Design review: an 85-residue minibinder against an EARLY FLOWERING 4 domain protein

The surface covered by this binder is long and mostly helical. Greasy side chains run along its middle, with charged and amide side chains among them and at the edges. It belongs to the EARLY FLOWERING 4 domain-containing protein from Chloropicon, and the chain used may be one domain of it. Proteins of this family are best known from the plant circadian clock. The minibinder lays two helices across the surface.

Target sequence: MAMNVGAVNTLHVPAVQFQHLNQDVRMQSLLQSVKTKELREPLEAVQSILLQNRNLAYEIVLNQHMPTVESLTHSNLLIKHFDGNLKQIVEIYKKLGVEVERFLPRA
Starting binder sequence: MKKLKLSKKQIKEFNEKADEISDISDENEVIVEEILEKLENLDSDDPKEQKKAVKLLAKTFSVQNKLDEIVFDINKIFLDALEDE

The predicted pose of the binder on its target:
């Protein structure tokens, strides 16, 4: 079986993939159980953004293996996109915190 | 039918995790500013400076790992708060 042929970052890539699978399974279980749109829709948005950010991070890692002027310039655009997405996730969870306190049963 | 019932302790834990995401976002913004400044001043013909830029880009990968772990923990809080009534 082909192991990593000399790239140091191979260990990081497999770890991200394992964490990705566990995260996706737990999120899918939660989304199937939550019926309230005010809770489900923010969680769906978070999942969508997380998937996009994982792709951005993966592309950045690939650029580390082949550093060229083009790949570094491209990585600059990718990290700006990643940063904007992270700020969106911050805002989603801030809004969800308000909803959690306002809409949950008093019991 | 399952409903979400968060205790005061679980609400506190959720808010702490949301604060961690905000802290990671602040950390990443500093990293982004540092990367942009170095790339703007970088002589692209110097391999040592390119390697420094690559190392800074790798910090984004660490941020993504932290983010995934925090979201994983938040989803456990919500799953644990689902109860049958």
């Amino acid at each position: 079986m082909a192991m990593n042929v000399g790239a140091v970052n191979t260990l990081h890539v497999p770890a991200v993939q394992f964490q990705h699978l566990n995260q996706d399974v737990r999120m899918q279980s939660l989304l199937q159980s939550v019926k309230t749109k005010e809770l489900r829709e923010p969680l769906e948005a978070v999942q969508s953004i997380l998937l996009q950010n994982r792709n951005l991070a993966y592309e950045i890692v690939l650029n580390q293996h082949m550093p060229t002027v083009e790949s570094l310039t491209h990585s600059n655009l990718l990290i700006k996109h990643f940063d904007g997405n992270l700020k969106q996730i911050v805002e989603i969870y801030k809004k969800l915190g308000v909803e959690v306190e306002r809409f949950l049963p008093r019991a | 039918m399952k409903k979400l019932k968060l205790s005061k302790k679980q609400i506190k834990e959720f808010n702490e995790k949301a604060d961690e995401i905000s802290d990671i976002s602040d950390e990443n913004e500093v990293i982004v500013e540092e990367i942009l400044e170095k790339l703007e001043n970088l002589d692209s013909d110097d391999p040592k400076e390119q390697k420094k830029a690559v190392k800074l880009l790798a910090k984004t990968f660490s941020v993504q790992n932290k983010l995934d772990e925090i979201v994983f923990d938040i989803n456990k809080i919500f799953l644990d708060a689902l109860e049958d009534e």

On the target, the greasy stretch included L30, L43, L50, I60, I79, L86, Y93, L96 and V100. The charged and polar groups included R26, R54, N76, K80, D83 and K87. In the starting binder, helix 1 placed F14 and I21 near Y93, while helix 2 supplied L57, L67, V71 and F78 to the greasy stretch. Charged binder residues sat alongside: E29 paired with K87 and D68 with R54.

All of this is computed: a structure prediction model supplied the poses, and its confidence in each variant's interface supplied the binding changes. Nothing here was measured. Each design was built on the template, meaning the best design so far.

If A to G at position 58 and F to Y at position 72 were tested together, they should come out ahead of the template, by prediction. Both sit on helix 2. Position 58 was only marginally near the target's Q64 before and after. Y72 kept F72's packing on N22, Q23 and R26 and added a side-chain H-bond to R26. That polar contact may have helped, but the edits were not separated. Both were carried forward.

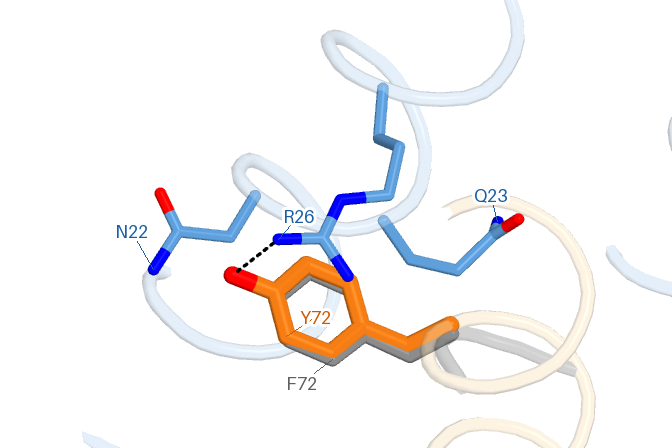
F to Y at position 72, with the old side chain in gray, the new one in orange and the target's N22, Q23 and R26 in blue. These views use one predicted model apiece and draw its polar contacts as dashes; the text goes by what most predictions agree on, which may be fewer bonds.

It was through L to M at position 6, S to R at position 25 and E to L at position 69 that the binder was next modified, and its predicted affinity fell. M6 gained packing and a backbone H-bond at the target's F103, and L69 packed on F18. R25 paired with D83 but also sat close to K87, where S25 had only packed on L86. Like charges repel, which may have cost something, though three edits were mixed. The template stayed.

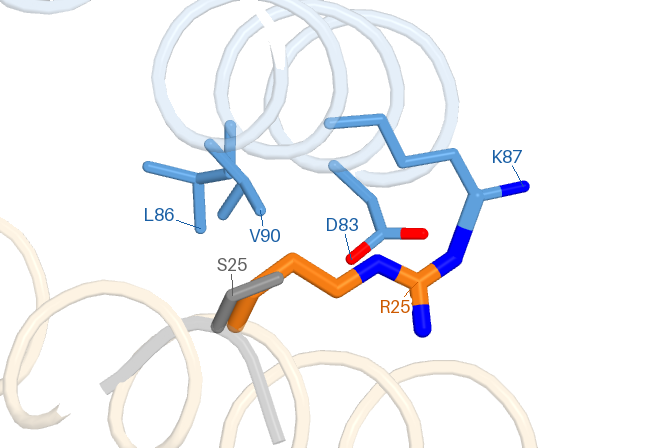
S to R at position 25, beside the target's D83, L86, K87 and V90.

F to L at position 14, N to W at position 28 and L to Q at position 82 were together a large predicted loss for binding. F14 had packed on the target's Y93, L96 and G97; L14 held no steady contact. W28 gave up N28's H-bond to D83 for packing on I60, I79 and F82. Q82 reached V34, K35 and L39. The whole pose shifted, so no single edit can be blamed, but the smaller L14 probably filled less of the pocket by Y93. The set was dropped.

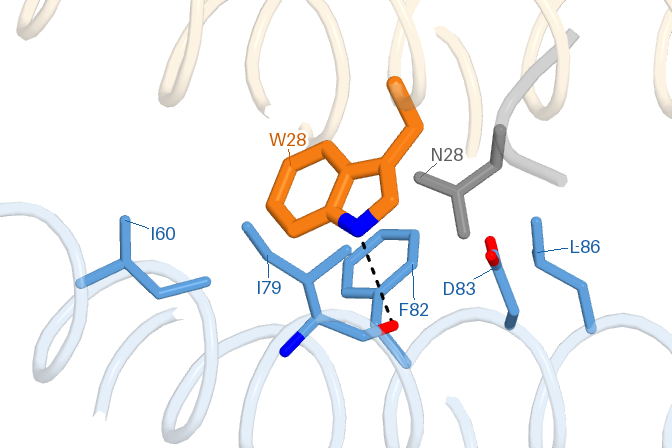
N to W at position 28, with the target's I60, I79, F82, D83 and L86.

After S to T at position 7, Y to F at position 72 and K to D at position 76, the predicted affinity for the target was about the same. Position 7 touched nothing in either form. F72 lost both H-bonds to R26 and packed on H20 and Q23 instead, while D76 formed a salt bridge with R26, which K76 had only packed against. The new charge pair may have offset the lost H-bonds. The template, with Y72 and K76, was kept.

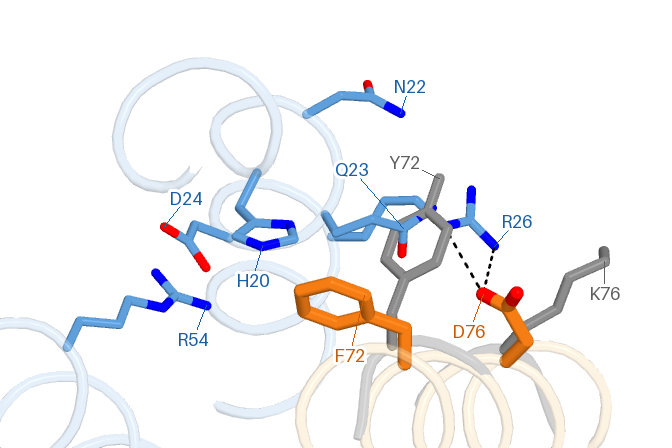
Y to F at position 72 and K to D at position 76, near the target's H20, N22, Q23, D24, R26 and R54.

Q to N at position 64 in the binder, when compared with the template, produced looser predicted binding. This was a single edit in the middle of helix 2. Q64 had packed on the target's N53, R54 and F82; N64 kept only F82. Both side chains are amides, so the shorter reach of N is the likely reason. Q64 stayed in the template.

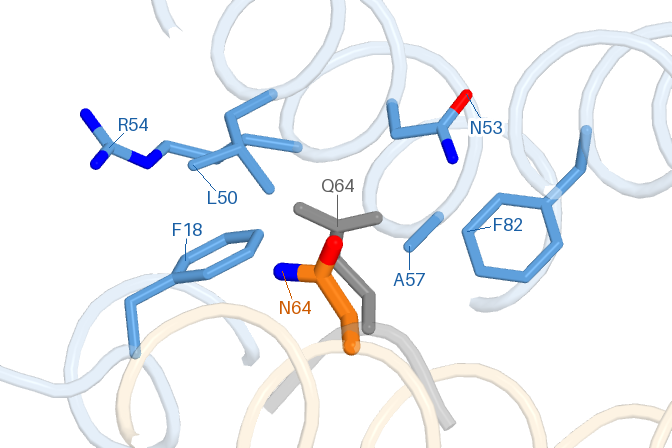
Q to N at position 64, with the target's F18, L50, N53, R54, A57 and F82.

If D to T at position 73 were tested, it should come out behind the template, according to the model. D73 was only at the fringe of the target's R26, and T73 touched nothing steadily. Losing a negative charge near an arginine might matter a little, but the contacts do not really account for the drop. D73 was retained.

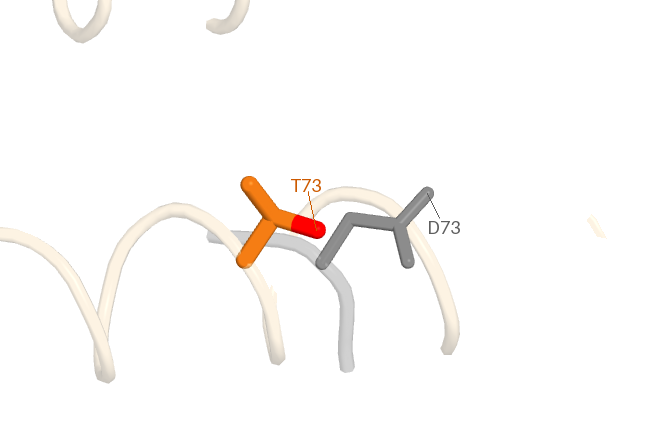
D to T at position 73, where no target residue lies close enough to be drawn.

It was through E to M at position 29 and L to F at position 82 that the binder was then modified, and its predicted affinity fell sharply. E29 had held a salt bridge with the target's K87; M29 packed on D83 instead. F82 packed on T36 and L39, where L82 had made only slight contact with L30 and S33. The pose moved as well. An uncharged M cannot replace the charge pair with K87, a plausible part of the loss, but the edits were not separated. Neither was kept.

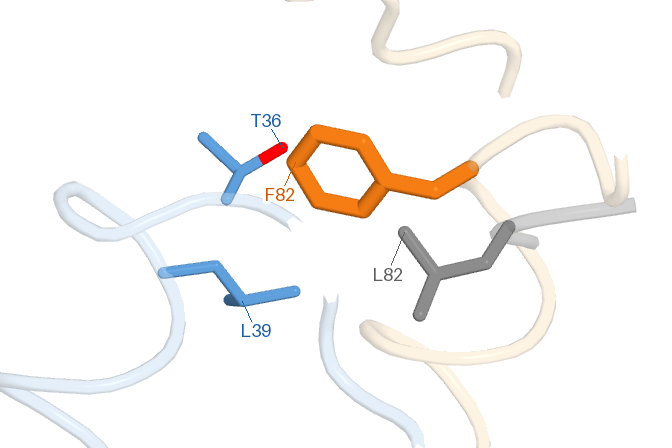
L to F at position 82, with the old binder laid onto the new pose and the target's T36 and L39 shown.

L to D at position 36 was a predicted gain for binding. This residue lies on helix 1, where L36 had packed on the target's N76 and K80. D36 bonded to both, with an H-bond to N76 and a salt bridge with K80. A negative side chain suits a lysine better than a greasy one does, which probably explains the gain. D36 joined the template.

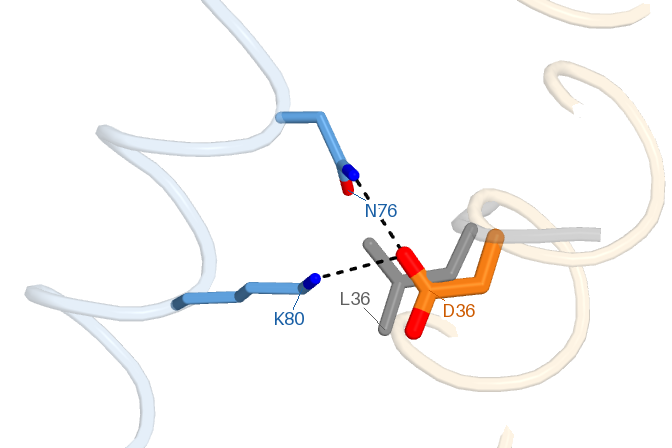
L to D at position 36, facing the target's N76 and K80.

After I to L at position 70 and L to W at position 82, the predicted affinity was about the same. Position 70 had no steady target contact in either form. W82 packed on the target's V34, which L82 had barely reached, but elsewhere the binder's I11 lost E101 and D68 lost an H-bond to H20. Such gains and losses may have cancelled. The template was unchanged.

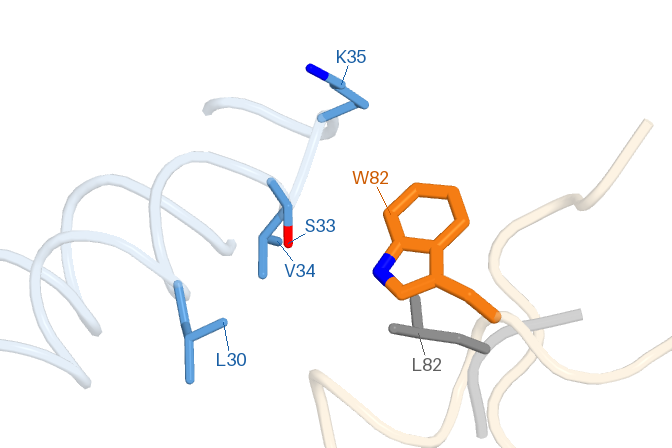
L to W at position 82, with the target's L30, S33, V34 and K35.

F to H at position 14, E to S at position 29 and L to F at position 79 in the binder, when compared with the template, produced looser predicted binding. H14 packed only on the target's G97, losing Y93 and L96. S29 replaced the salt bridge to K87 with H-bonds to K87 and D83, and F79 kept L30 but not R26. The more polar H probably suited the greasy pocket less well than F, though its share is unknown. All three were set aside.

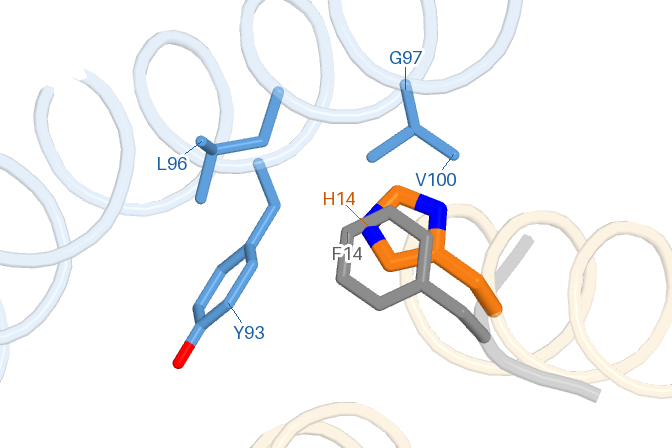
F to H at position 14, with the target's Y93, L96, G97 and V100.

If K to N at position 2, L to S at position 57 and L to Y at position 79 were tested, they should come out behind the template, the model predicted. Position 2 stayed at the fringe of the target's S33. L57 had packed on I60, S75 and I79, while S57 only grazed them. Y79 kept L30 and lost R26. A small polar S fills greasy space poorly, a likely contributor among three edits. The template stood.

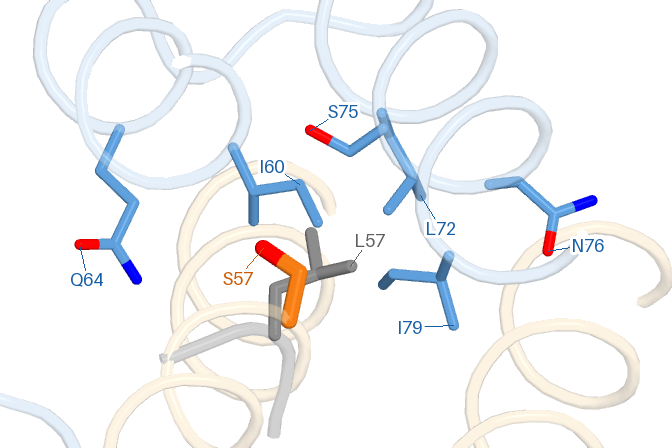
L to S at position 57, with the target's I60, Q64, L72, S75, N76 and I79.

It was through I to V at position 21, S to V at position 25 and F to M at position 78 that the binder was modified next, and its predicted affinity fell. V21 kept the target's V90 and Y93, and V25 packed on L86, K87 and V90. F78 had packed on L30, L43, L96 and V100; M78 held only L43. Losing the aromatic ring's broad contact is the likeliest cause, though not an isolated one. The edits were not adopted.

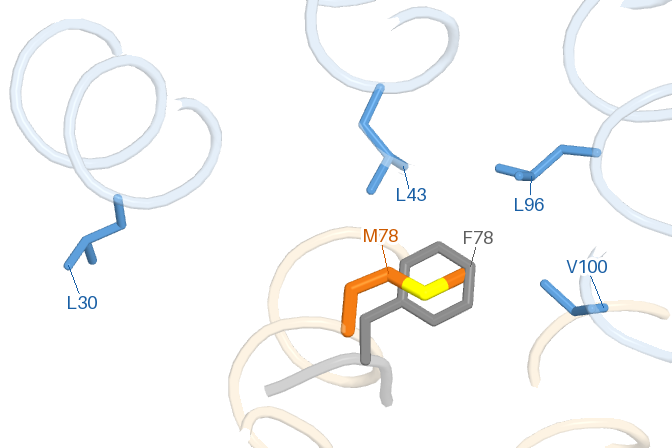
F to M at position 78, with the target's L30, L43, L96 and V100.

L to H at position 42, F to S at position 61 and L to Q at position 79 were together predicted to be binding-neutral. H42 lost the target's V69, S61 only skimmed A57 and V61 where F61 had packed, and Q79 loosened its hold on R26 and L30. So much lost packing would suggest a drop, and the contacts do not explain why none was predicted. The template was left alone.

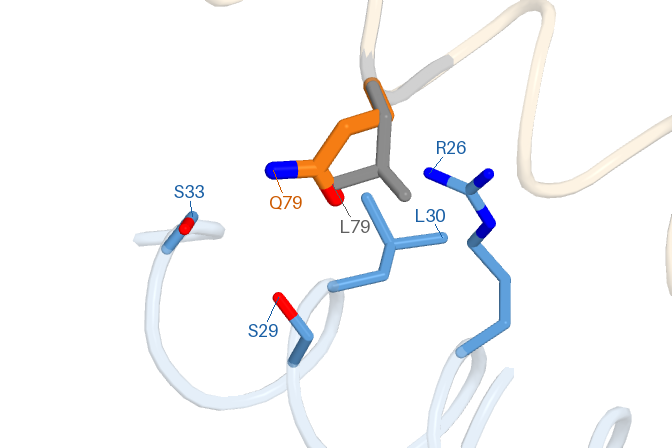
L to Q at position 79, with the target's R26, S29, L30 and S33.

After L to W at position 82, made alone, the predicted affinity for the target was about the same. W82 packed on the target's L30 and V34, where L82 had only brushed them. Meanwhile D68 lost its H-bond to H20 and V71 lost Q23. The larger aromatic surface may have been offset by those losses. L82 remained in the template.

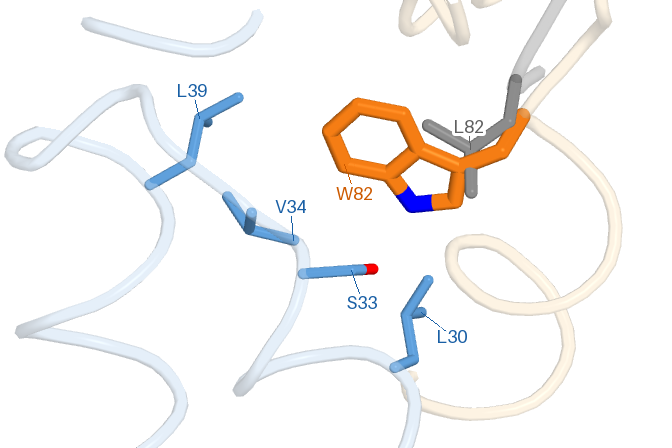
L to W at position 82 as a single edit, with the target's L30, S33, V34 and L39.

D to N at position 68 in the binder, when compared with the template, produced much looser predicted binding. D68 had made a salt bridge with the target's R54 and an H-bond to H20. N68 had neither and lay only near L50. N has almost the same size as D but no charge, so the lost charge pair is the likely reason. D68 stayed.

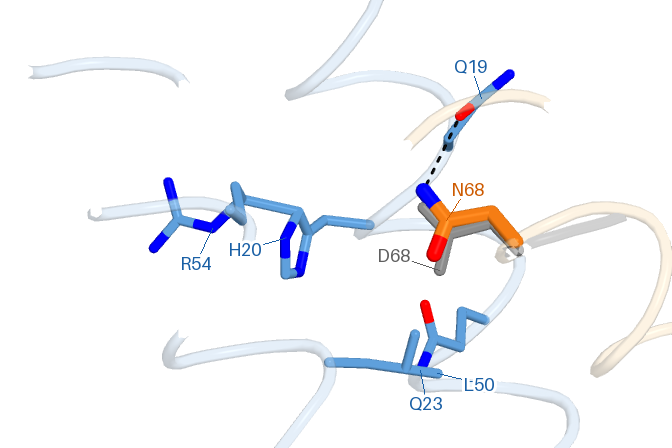
D to N at position 68, with the target's Q19, H20, Q23, L50 and R54.

If V to I at position 54 and N to Q at position 65 were tested, they should come out about level with the template, again by prediction. I54 kept every contact of V54: packing on the target's Q64 and P67, and a backbone H-bond to Q64. Q65 packed on V16, which N65 had only approached. With contacts so little changed at these positions, a level result is unsurprising. Neither edit was carried forward.

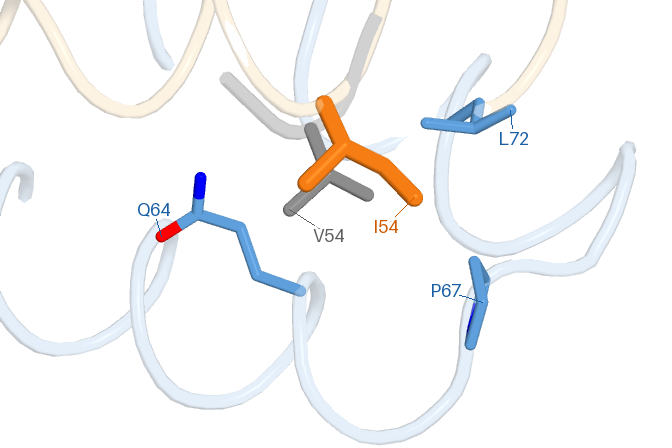
V to I at position 54, with the target's Q64, P67 and L72.

It was through V to Q at position 32, L to R at position 67 and L to W at position 82 that the binder was modified, and its predicted affinity rose. Q32 gained an H-bond to the target's N76 and still packed on K80. R67 formed a salt bridge with D83 and kept L86, giving up L50 and I89. W82 packed on L30, S33 and V34. The pose shifted, and N28 lost its contacts with F82, D83 and L86. Since W82 alone had been level, the opposite charges of R67 and D83 may have contributed, but Q32 was not separated from R67. All three were carried forward.

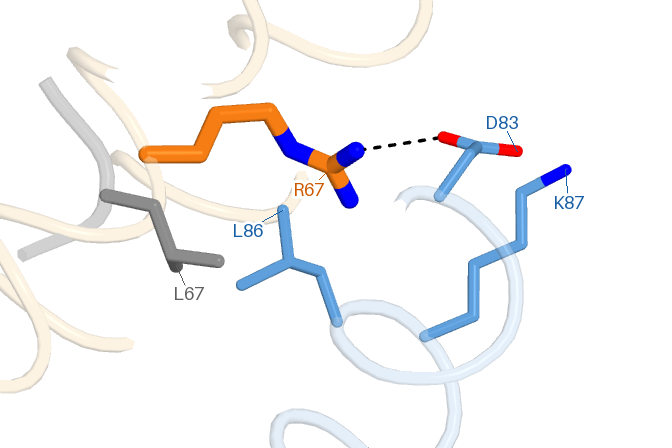
L to R at position 67, with the old binder laid onto the new pose and the target's D83, L86 and K87 shown.

That last design was the overall best, predicted to be far ahead of the starting binder. It carries G58, Y72, D36, Q32, R67 and W82.

Final binder sequence: MKKLKLSKKQIKEFNEKADEISDISDENEVIQEEIDEKLENLDSDDPKEQKKAVKLLGKTFSVQNKRDEIVYDINKIFLDAWEDE

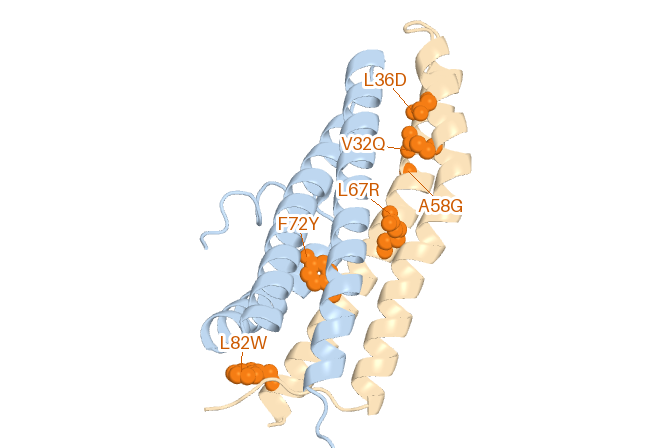
The whole final complex, with the target in pale blue, the binder in pale orange and the side chains that differ from the start as orange spheres.

For this target, the predictions favor matching charge at the polar edges and keeping greasy bulk in the middle. The clearest evidence comes from single edits. D36 suits the target's N76 and K80. D68 needs its negative charge, although in the final pose it meets N53 and F82 rather than R54. Q64 needs its length, and ends up by F82, D83 and L86. D73 is also best kept, for reasons the contacts leave open.

Other lessons are less certain because edits came together. F14 appears to want a large aromatic side chain against Y93, L96 and G97, and F78 one against L43, L96 and V100. L57 likely needs greasy bulk near I79. R67 opposite D83 and Q32 beside N76 arrived in a favorable set, along with W82, which was neutral alone. Y72 is compatible with strong predicted binding, but F was tolerated there when D76 came with it.

What the predictions disfavor is trimming or polarizing side chains that fill the greasy stretch, and removing charges that face an opposite charge on the target. A positive side chain near K87 also deserves caution, since R25 appeared only in a weaker set.